The target was a 4-fold beta flower domain-containing protein from the Patescibacteria group.

Target sequence: MAEIEKQINNKNSFFYRSNGYYLGFIKDGFLFDPNGIYLGWLEGKFVWDKRGFFRGVLTSIEDKNYILLEKFSILPTPRSPKTANNVAPLDPPPNIRPINLPVDIVDGFE

Starting nanobody (VHH), numbered sequentially along its chain: QVQLAESGGGLVQAGGSLRLSCAASGRTSSLNVMGWFRQAPGKERDFVAGIFLGGGSTYYADSVKGRFTITRDNYKNTLYLQMDSLKPEDTAVYYCKGQNFSESSGLGLRVWGQGTLVTVSS

Structure prediction before any mutation:
């Protein structure tokens, strides 16, 4: 029960690059890379990096999360940075199959 | 379902002014952000100015602040860019863009116009 509940609790917290590689996880509205290093935070679907700049939109495609940015877009104004401590990494999920993005849509984090 | 058509480009001497227009048609109520980009020869498309349609907040690239003014006529569904004190480096194709973009909706509708050429001579 505990191991299944742990995996269920992490199921929708992972996010991926469009090429299918595991990019990080979301915990309590904060984003972390695979090593648990703080990347930024969420406000609704908007993702802000640790310096307060807009990085993209949390987008679900085929039940997988991505952080996507339109390459030439009118961006929301920068925010005052939120801080967070680094955390312990989660057990990494497997990489997934790549997705096709429209030509003007890119991954928001490199 | 949304179309954008720019007009008002042309040749103008440095120090002069032009007003660009962008007529929006179709399901224009689906847009919540509009703006202008430009692409100079040999360069990538750059942001110029934007307006958030709900609150009317405006937003400018540093290179055009104080010289360019973005406005919208909601009755005509037309976006304007007033360009004053024009410089040769303002020479570019100017593109109108519409977006549907919010914390709740995420990525949505995106539409570009075909562009209008502005040439600023010295």
């Amino acid at each position: 029960m505990a191991e299944i509940e742990k995996q269920i609790n992490n199921k929708n917290s992972f996010f991926y690059r469009s090429n299918g590689y595991y990019l990080g996880f979301i915990k309590d509205g904060f984003l972390f890379d695979p090593n648990g290093i703080y990347l930024g935070w969420l406000e609704g679907k908007f993702v802000w990096d640790k310096r307060g700049f807009f990085r993209g939109v949390l987008t679900s495609i085929e039940d997988k999360n991505y952080i996507l940015l339109e390459k030439f877009s009118i961006l929301p104004t920068p925010r005052s940075p939120k801080t967070a401590n680094n955390v312990a990494p989660l057990d990494p999920p497997p990489n997934i199959r790549p997705i096709n993005l429209p030509v003007d849509i890119v991954d928001g984090f490199e | 379902q949304v179309q954008l058509a720019e007009s008002g480009g042309g040749l103008v001497q440095a120090g002069g002014s032009l007003r660009l227009s962008c007529a929006a048609s179709g399901r224009t109520s689906s847009l919540n952000v509009m703006g202008w980009f430009r692409q100079a020869p040999g360069k990538e498309r750059d942001f110029v100015a934007g307006i958030f349609l709900g609150g009317g907040s405006t937003y400018y690239a540093d290179s055009v602040k104080g010289r360019f003014t973005i406005t919208r006529d909601n009755y005509k569904n037309t976006l304007y860019l007033q360009m004053d004190s024009l410089k040769p480096e303002d020479t570019a194709v100017y593109y109108c863009k519409g977006q549907n973009f919010s914390e709740s909706s995420g990525l949505g509708l995106r539409v570009w116009g075909q562009g209008t050429l502005v040439t600023v001579s010295s």

All structures and binding outcomes here were computed by a structure prediction model, and none was measured experimentally.

Step 1 tested p.Tyr59Arg in CDR2, which gave a better predicted binder. The tyrosine had rested against Thr77 in a target loop. The arginine gave up that contact and formed a hydrogen bond to the backbone of target Leu75 in the same loop. Its long, flexible side chain ends in hydrogen-bond donors, which probably suited an exposed stretch of backbone. The variant became the working design.

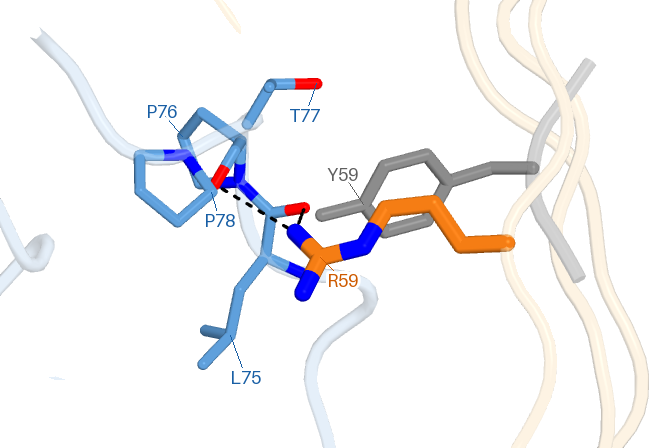
Close-up of p.Tyr59Arg with target Leu75, Pro76, Thr77 and Pro78, showing the old side chain in gray, the new one in orange and the target's residues in blue. The close-ups each come from a single predicted structure, whose polar contacts are dashed; the text counts only contacts that most of the models share.

Step 2 tested p.Val33Ala in CDR1, and the modelled interaction stayed about the same. Valine had sat against target Ile74, which the shorter alanine only grazed. Elsewhere, binder Phe101 lost its contacts with target Phe54 and Pro76 and gained one with Glu70. The extra methyl groups of valine appeared dispensable, but removing them brought no clear benefit, so the working design kept Val33.

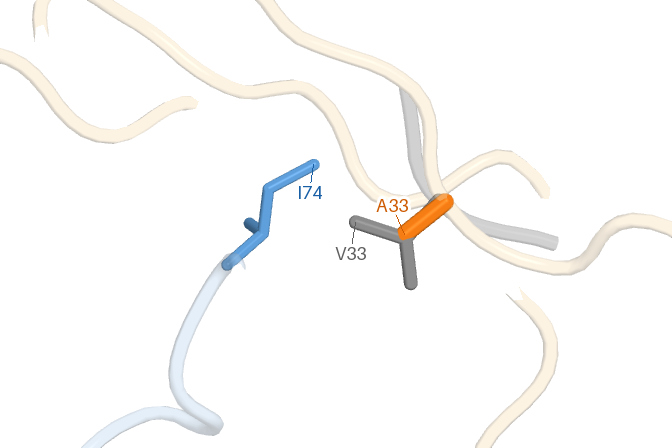
Position 33 in p.Val33Ala, beside target Ile74.

In step 3, p.Gly50Tyr in CDR2 underperformed in silico by a wide margin. Glycine had lain at the edge of contact with target Ile74. The tyrosine variant could not be placed reliably on the target, so it had no contacts to interpret. A plausible inference was that a large ring took up the space this target loop needed. Gly50 stayed.

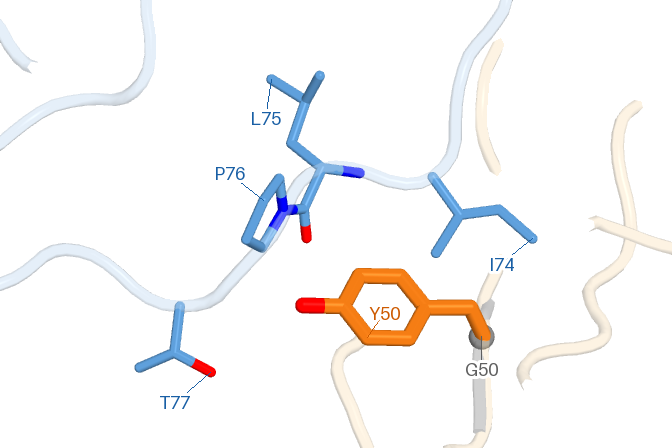
The p.Gly50Tyr variant laid onto the earlier design's pose, with target Ile74, Leu75, Pro76 and Thr77.

Step 4 introduced p.Ser102Met in CDR3 and yielded a poorer predicted binder. Serine and methionine both merely brushed target Phe46, so the longer hydrophobic side chain found no new surface to cover. Next door, binder Glu103 lost its contact with target Glu43 and its backbone hydrogen bond with Lys45, while binder Leu107 picked up target Ile105. This pattern suggested an unfavorable shift of CDR3, and the substitution was dropped.

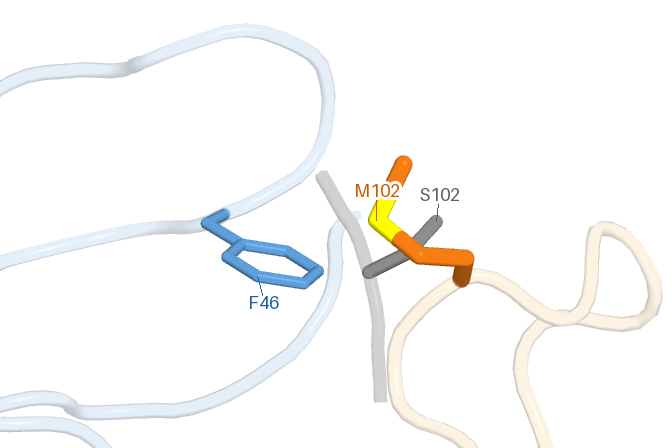
The p.Ser102Met substitution next to target Phe46.

With p.Ser104Thr in step 5, also in CDR3, predicted binding was essentially unchanged. Each residue made only marginal contact with target Lys45. Threonine keeps the hydroxyl of serine and adds a methyl group, which the position seemed to tolerate without putting it to use. The working design retained Ser104.

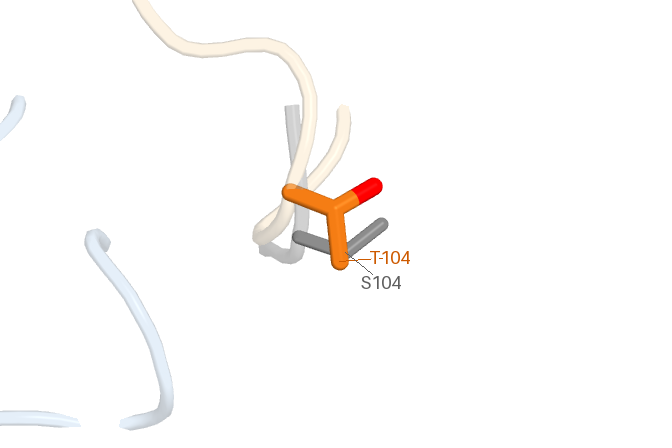
Close-up of p.Ser104Thr, with no target residue near enough to be drawn.

Step 6 made the CDR3 substitution p.Gly106Arg, and the modelled interaction got weaker. Glycine had skimmed target Lys45 and Val57, whereas arginine only skimmed Ser60 and formed no salt bridge. As in step 4, binder Glu103 lost target Glu43 and the backbone bond with Lys45, and binder Leu107 gained target Ile105. Glycine may have allowed a turn that a bulky residue could not follow. It was kept.

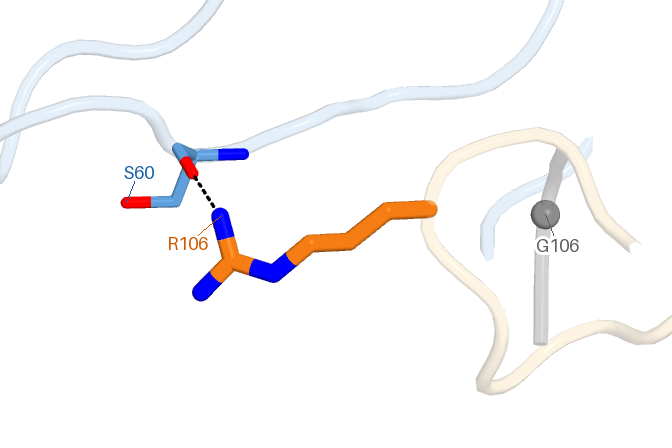
The p.Gly106Arg substitution with target Ser60, the old binder laid onto the new pose.

In step 7, p.Lys97Arg at the base of CDR3 underperformed the working design in silico. Lysine had combined a salt bridge to target Glu70 with a hydrogen bond to the backbone of Phe72. Arginine held the salt bridge but lost the hydrogen bond. In the framework, binder Phe37 came away from target Ser73 and binder Glu44 from target Phe72, although binder Gln99 gained contact with Ser73. Positive charge alone was apparently not enough, and the compact amino group of lysine probably fitted better than a broad guanidinium. Lys97 remained.

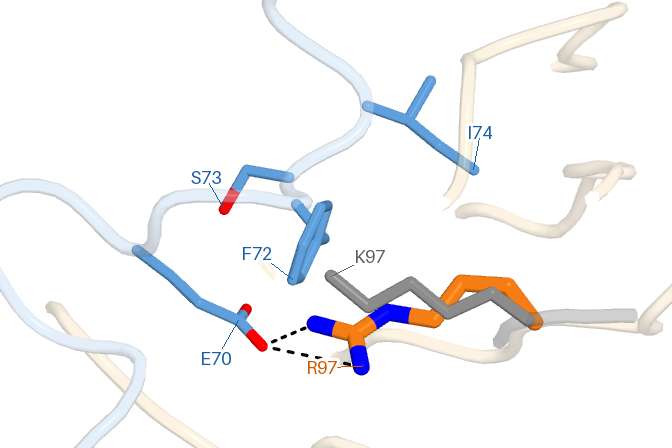
Position 97 in p.Lys97Arg, among target Glu70, Phe72, Ser73 and Ile74.

Step 8 returned to CDR1 with p.Val33Phe, which was a much poorer predicted binder. Valine had been in contact with target Ile74, but with phenylalanine the model found no dependable arrangement of the complex. Since alanine had been tolerated here, the likely problem was excess bulk beside Ile74, much as with tyrosine at position 50. The variant was discarded.

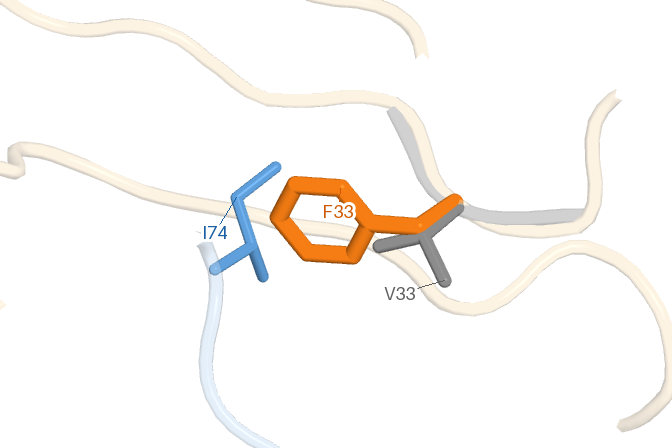
The p.Val33Phe variant laid onto the earlier design's pose, near target Ile74.

Step 9 tested p.Phe101Leu in CDR3, and the modelled interaction got stronger. Leucine touched the same target residues as phenylalanine had: Phe46 on a strand, and Phe54 and Pro76 in loops. The contacts therefore did not explain the gain. A smaller, more adaptable aliphatic side chain may simply have settled more easily into this hydrophobic patch. Leu101 joined Arg59 in the working design.

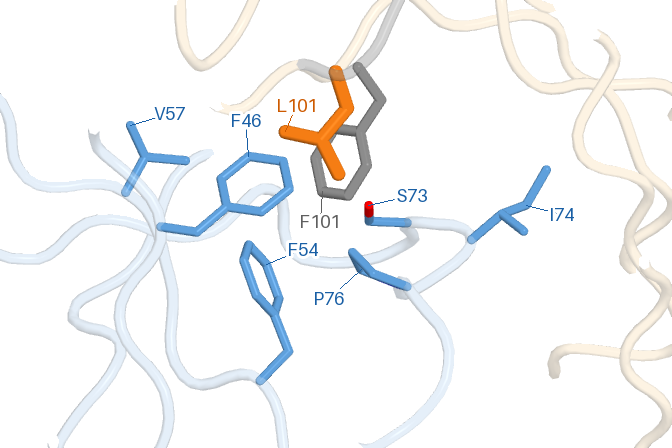
The p.Phe101Leu substitution with target Phe46, Phe54, Val57, Ser73, Ile74 and Pro76.

In step 10, p.Phe52Tyr in CDR2 performed about level with the working design in silico. By this point the phenylalanine lay against target Ile74, Leu75 and Pro76. Tyrosine kept Leu75 and Pro76 and added a hydrogen bond to the Leu75 backbone, but lost Ile74. The polar gain and the hydrophobic loss may have cancelled, and Phe52 was retained.

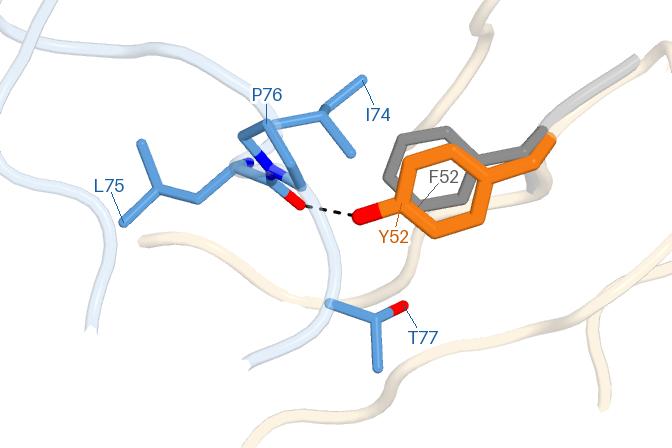
Close-up of p.Phe52Tyr alongside target Ile74, Leu75, Pro76 and Thr77.

Step 11 tried p.Ser102Ala in CDR3, and the result was a poorer predicted binder. Alanine, like serine, scarcely reached target Phe46. Binder Leu101 lost target Phe54, while binder Leu107 gained Leu68 and Ile105. Both a larger and a smaller nonpolar residue had now fared worse here, which suggested that the serine hydroxyl helped hold the shape of CDR3. Ser102 stayed.

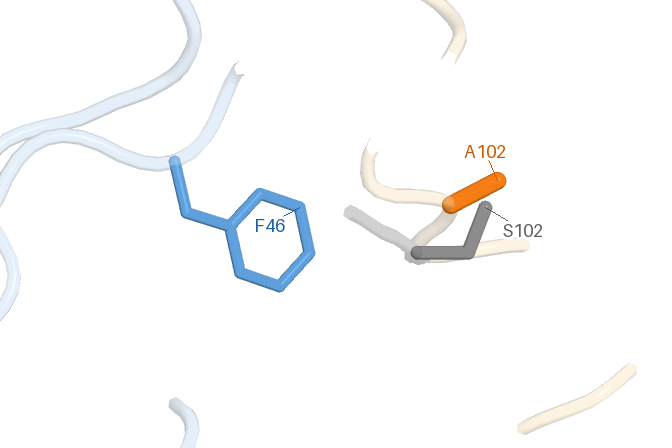
Position 102 in p.Ser102Ala, with target Phe46.

Step 12 tested p.Leu101Val in CDR3, which weakened the modelled interaction. Leucine had spanned target Phe46, Phe54 and Pro76, but valine reached only Phe46. Valine is a carbon shorter and branches close to the backbone, so it probably left part of the patch uncovered. Leucine thus appeared to be the best size of those tried, and it remained in the working design.

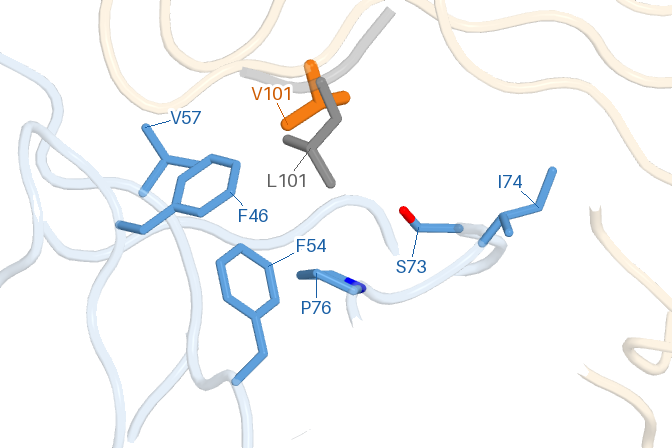
The p.Leu101Val substitution with target Phe46, Phe54, Val57, Ser73, Ile74 and Pro76.

In step 13, the CDR3 substitution p.Ser104Gly underperformed in silico. Serine had lightly touched target Lys45, and glycine had no persistent contact with the target. Binder Leu101 lost target Phe54, and binder Glu103 lost both its backbone bond with Lys45 and its salt bridge with Arg79. New contacts from binder Leu107 to target Leu68 and Ile105 did not make up the difference. Given that threonine had been tolerated, glycine may have left the loop too flexible. The substitution was not kept.

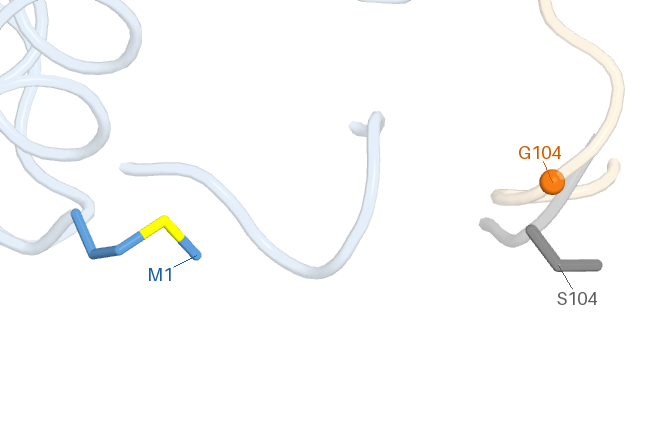
Close-up of p.Ser104Gly, with target Met1 drawn.

Step 14 repeated p.Val33Ala in CDR1, now with Leu101 present, and the variant outperformed the working design in silico. Again, valine's contact with target Ile74 dwindled to a graze. This time, however, the residue at binder position 101 held on to target Phe54 and Pro76. Extra room around Ile74 may have paid off only once leucine occupied that position, though the contacts did not establish why. Ala33 was carried forward.

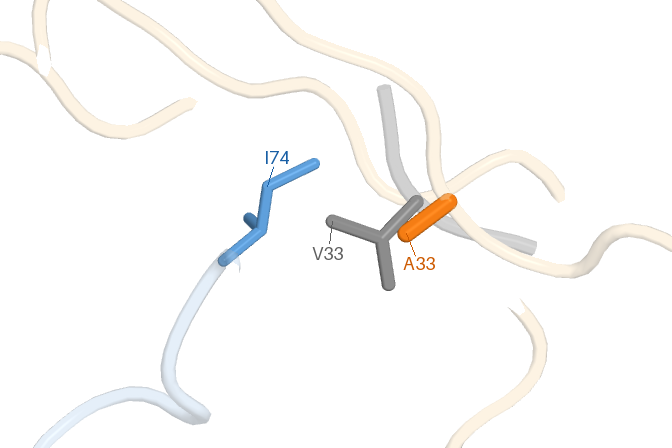
The p.Val33Ala substitution beside target Ile74.

Step 15 placed p.Ser105Leu in CDR3, and the modelled interaction became weaker. Serine had made glancing contact with target Lys45, and leucine made an equally faint one with Thr59. Binder Glu103 once more lost target Glu43 and its backbone bond with Lys45, while binder Phe52 gained target Leu75. The leucine seemed to disturb the loop without finding a hydrophobic site of its own, and Ser105 was retained.

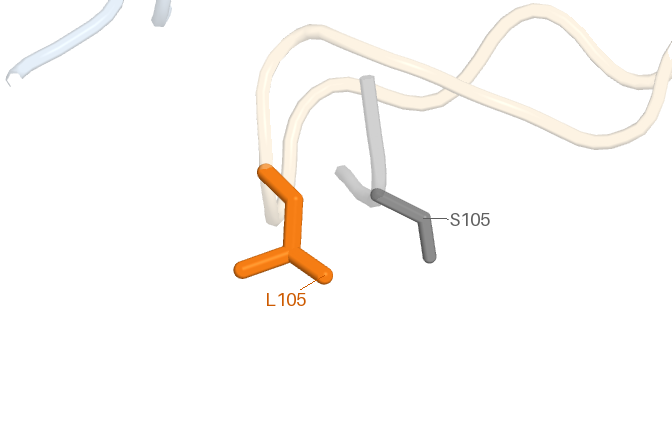
The p.Ser105Leu substitution, with the old binder laid onto the new pose and no target residue close enough to draw.

In step 16, p.Glu103Ser in CDR3 made for a poorer predicted binder. Glutamate had formed a salt bridge with target Arg79, lain against Glu43 and Phe46, and made a backbone-to-backbone hydrogen bond with Lys45. Serine kept only a backbone hydrogen bond to Lys45. The substitution removed a negative charge from beside target Glu43, but the lost salt bridge and side-chain packing apparently mattered more than that repulsion. Glu103 stayed.

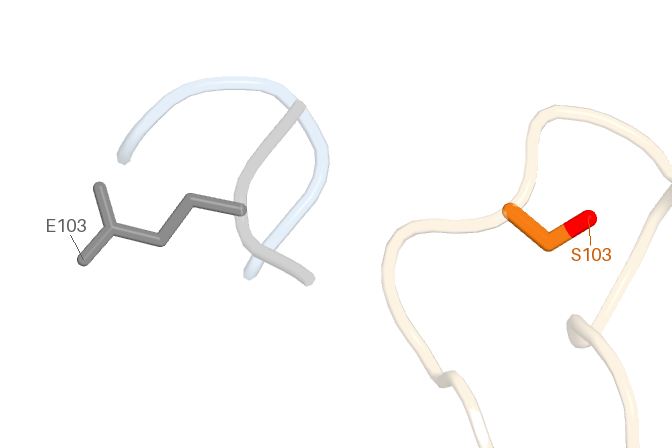
Close-up of p.Glu103Ser, with the old binder laid onto the new pose and no target residue within drawing range.

Step 17 reversed a CDR3 charge with p.Arg110Glu, and the variant underperformed in silico. Arginine had formed salt bridges with target Glu70 and Asp104 and had lain against Glu70 and Ile105. Glutamate still touched Glu70, but it lost Ile105 and brought its own negative charge close to both acidic residues. Turning attraction into repulsion was the likely cause, and the working design kept Arg110.

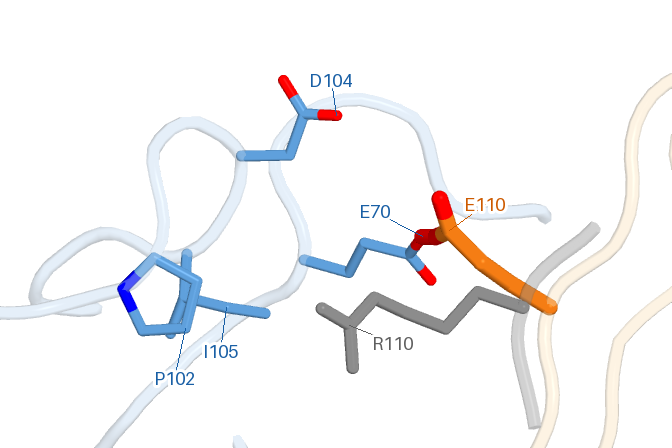
The p.Arg110Glu substitution with target Glu70, Pro102, Asp104 and Ile105.

The best design overall was the one from step 14, carrying p.Val33Ala/p.Tyr59Arg/p.Phe101Leu. It was a far better predicted binder than the starting nanobody, although its modelled interface was only moderately confident.

Final sequence: QVQLAESGGGLVQAGGSLRLSCAASGRTSSLNAMGWFRQAPGKERDFVAGIFLGGGSTRYADSVKGRFTITRDNYKNTLYLQMDSLKPEDTAVYYCKGQNLSESSGLGLRVWGQGTLVTVSS

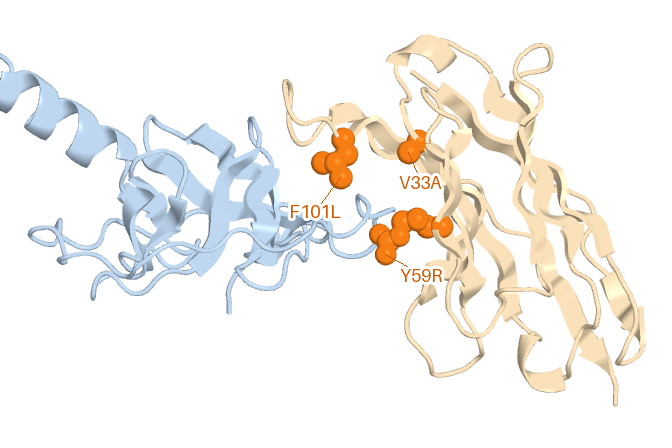
The whole final complex, with the target in pale blue, the binder in pale orange and the side chains that differ from the start as orange spheres.

The predictions favored a binder that enclosed the target loop from Phe72 to Pro76 while leaving it room. Binder Phe37, Glu44, Arg45 and Trp112 surrounded target Phe72, and binder Phe37, Phe47, Phe52 and Gln99 surrounded Ile74. Of these, only position 52 was varied, and it accepted either phenylalanine or tyrosine. Small residues were preferred near Ile74, namely glycine at binder position 50 and, alongside Leu101, alanine at 33. The loop's backbone took hydrogen bonds from binder Lys97, Gln99 and Arg59.

For the hydrophobic patch of target Phe46, Phe54 and Pro76, the predictions favored leucine at binder position 101 over phenylalanine or valine. Binder Leu107, never varied, covered target Val57 and Leu68. Complementary charges completed the interface: binder Lys97 and Arg110 met target Glu70, Arg110 also met Asp104, binder Glu103 met target Arg79, and binder Glu44 met target Lys71. Around Glu103, small residues that hardly touched the target did best, with serine at 102 and 105, serine or threonine at 104, and glycine at 106.

The predictions argued against aromatic rings at binder positions 33 and 50, arginine at 97, a negative charge at 110 and shortening Glu103 to serine. They also disfavored bulky side chains at 102, 105 and 106, and stripping the hydroxyl from 102 or 104.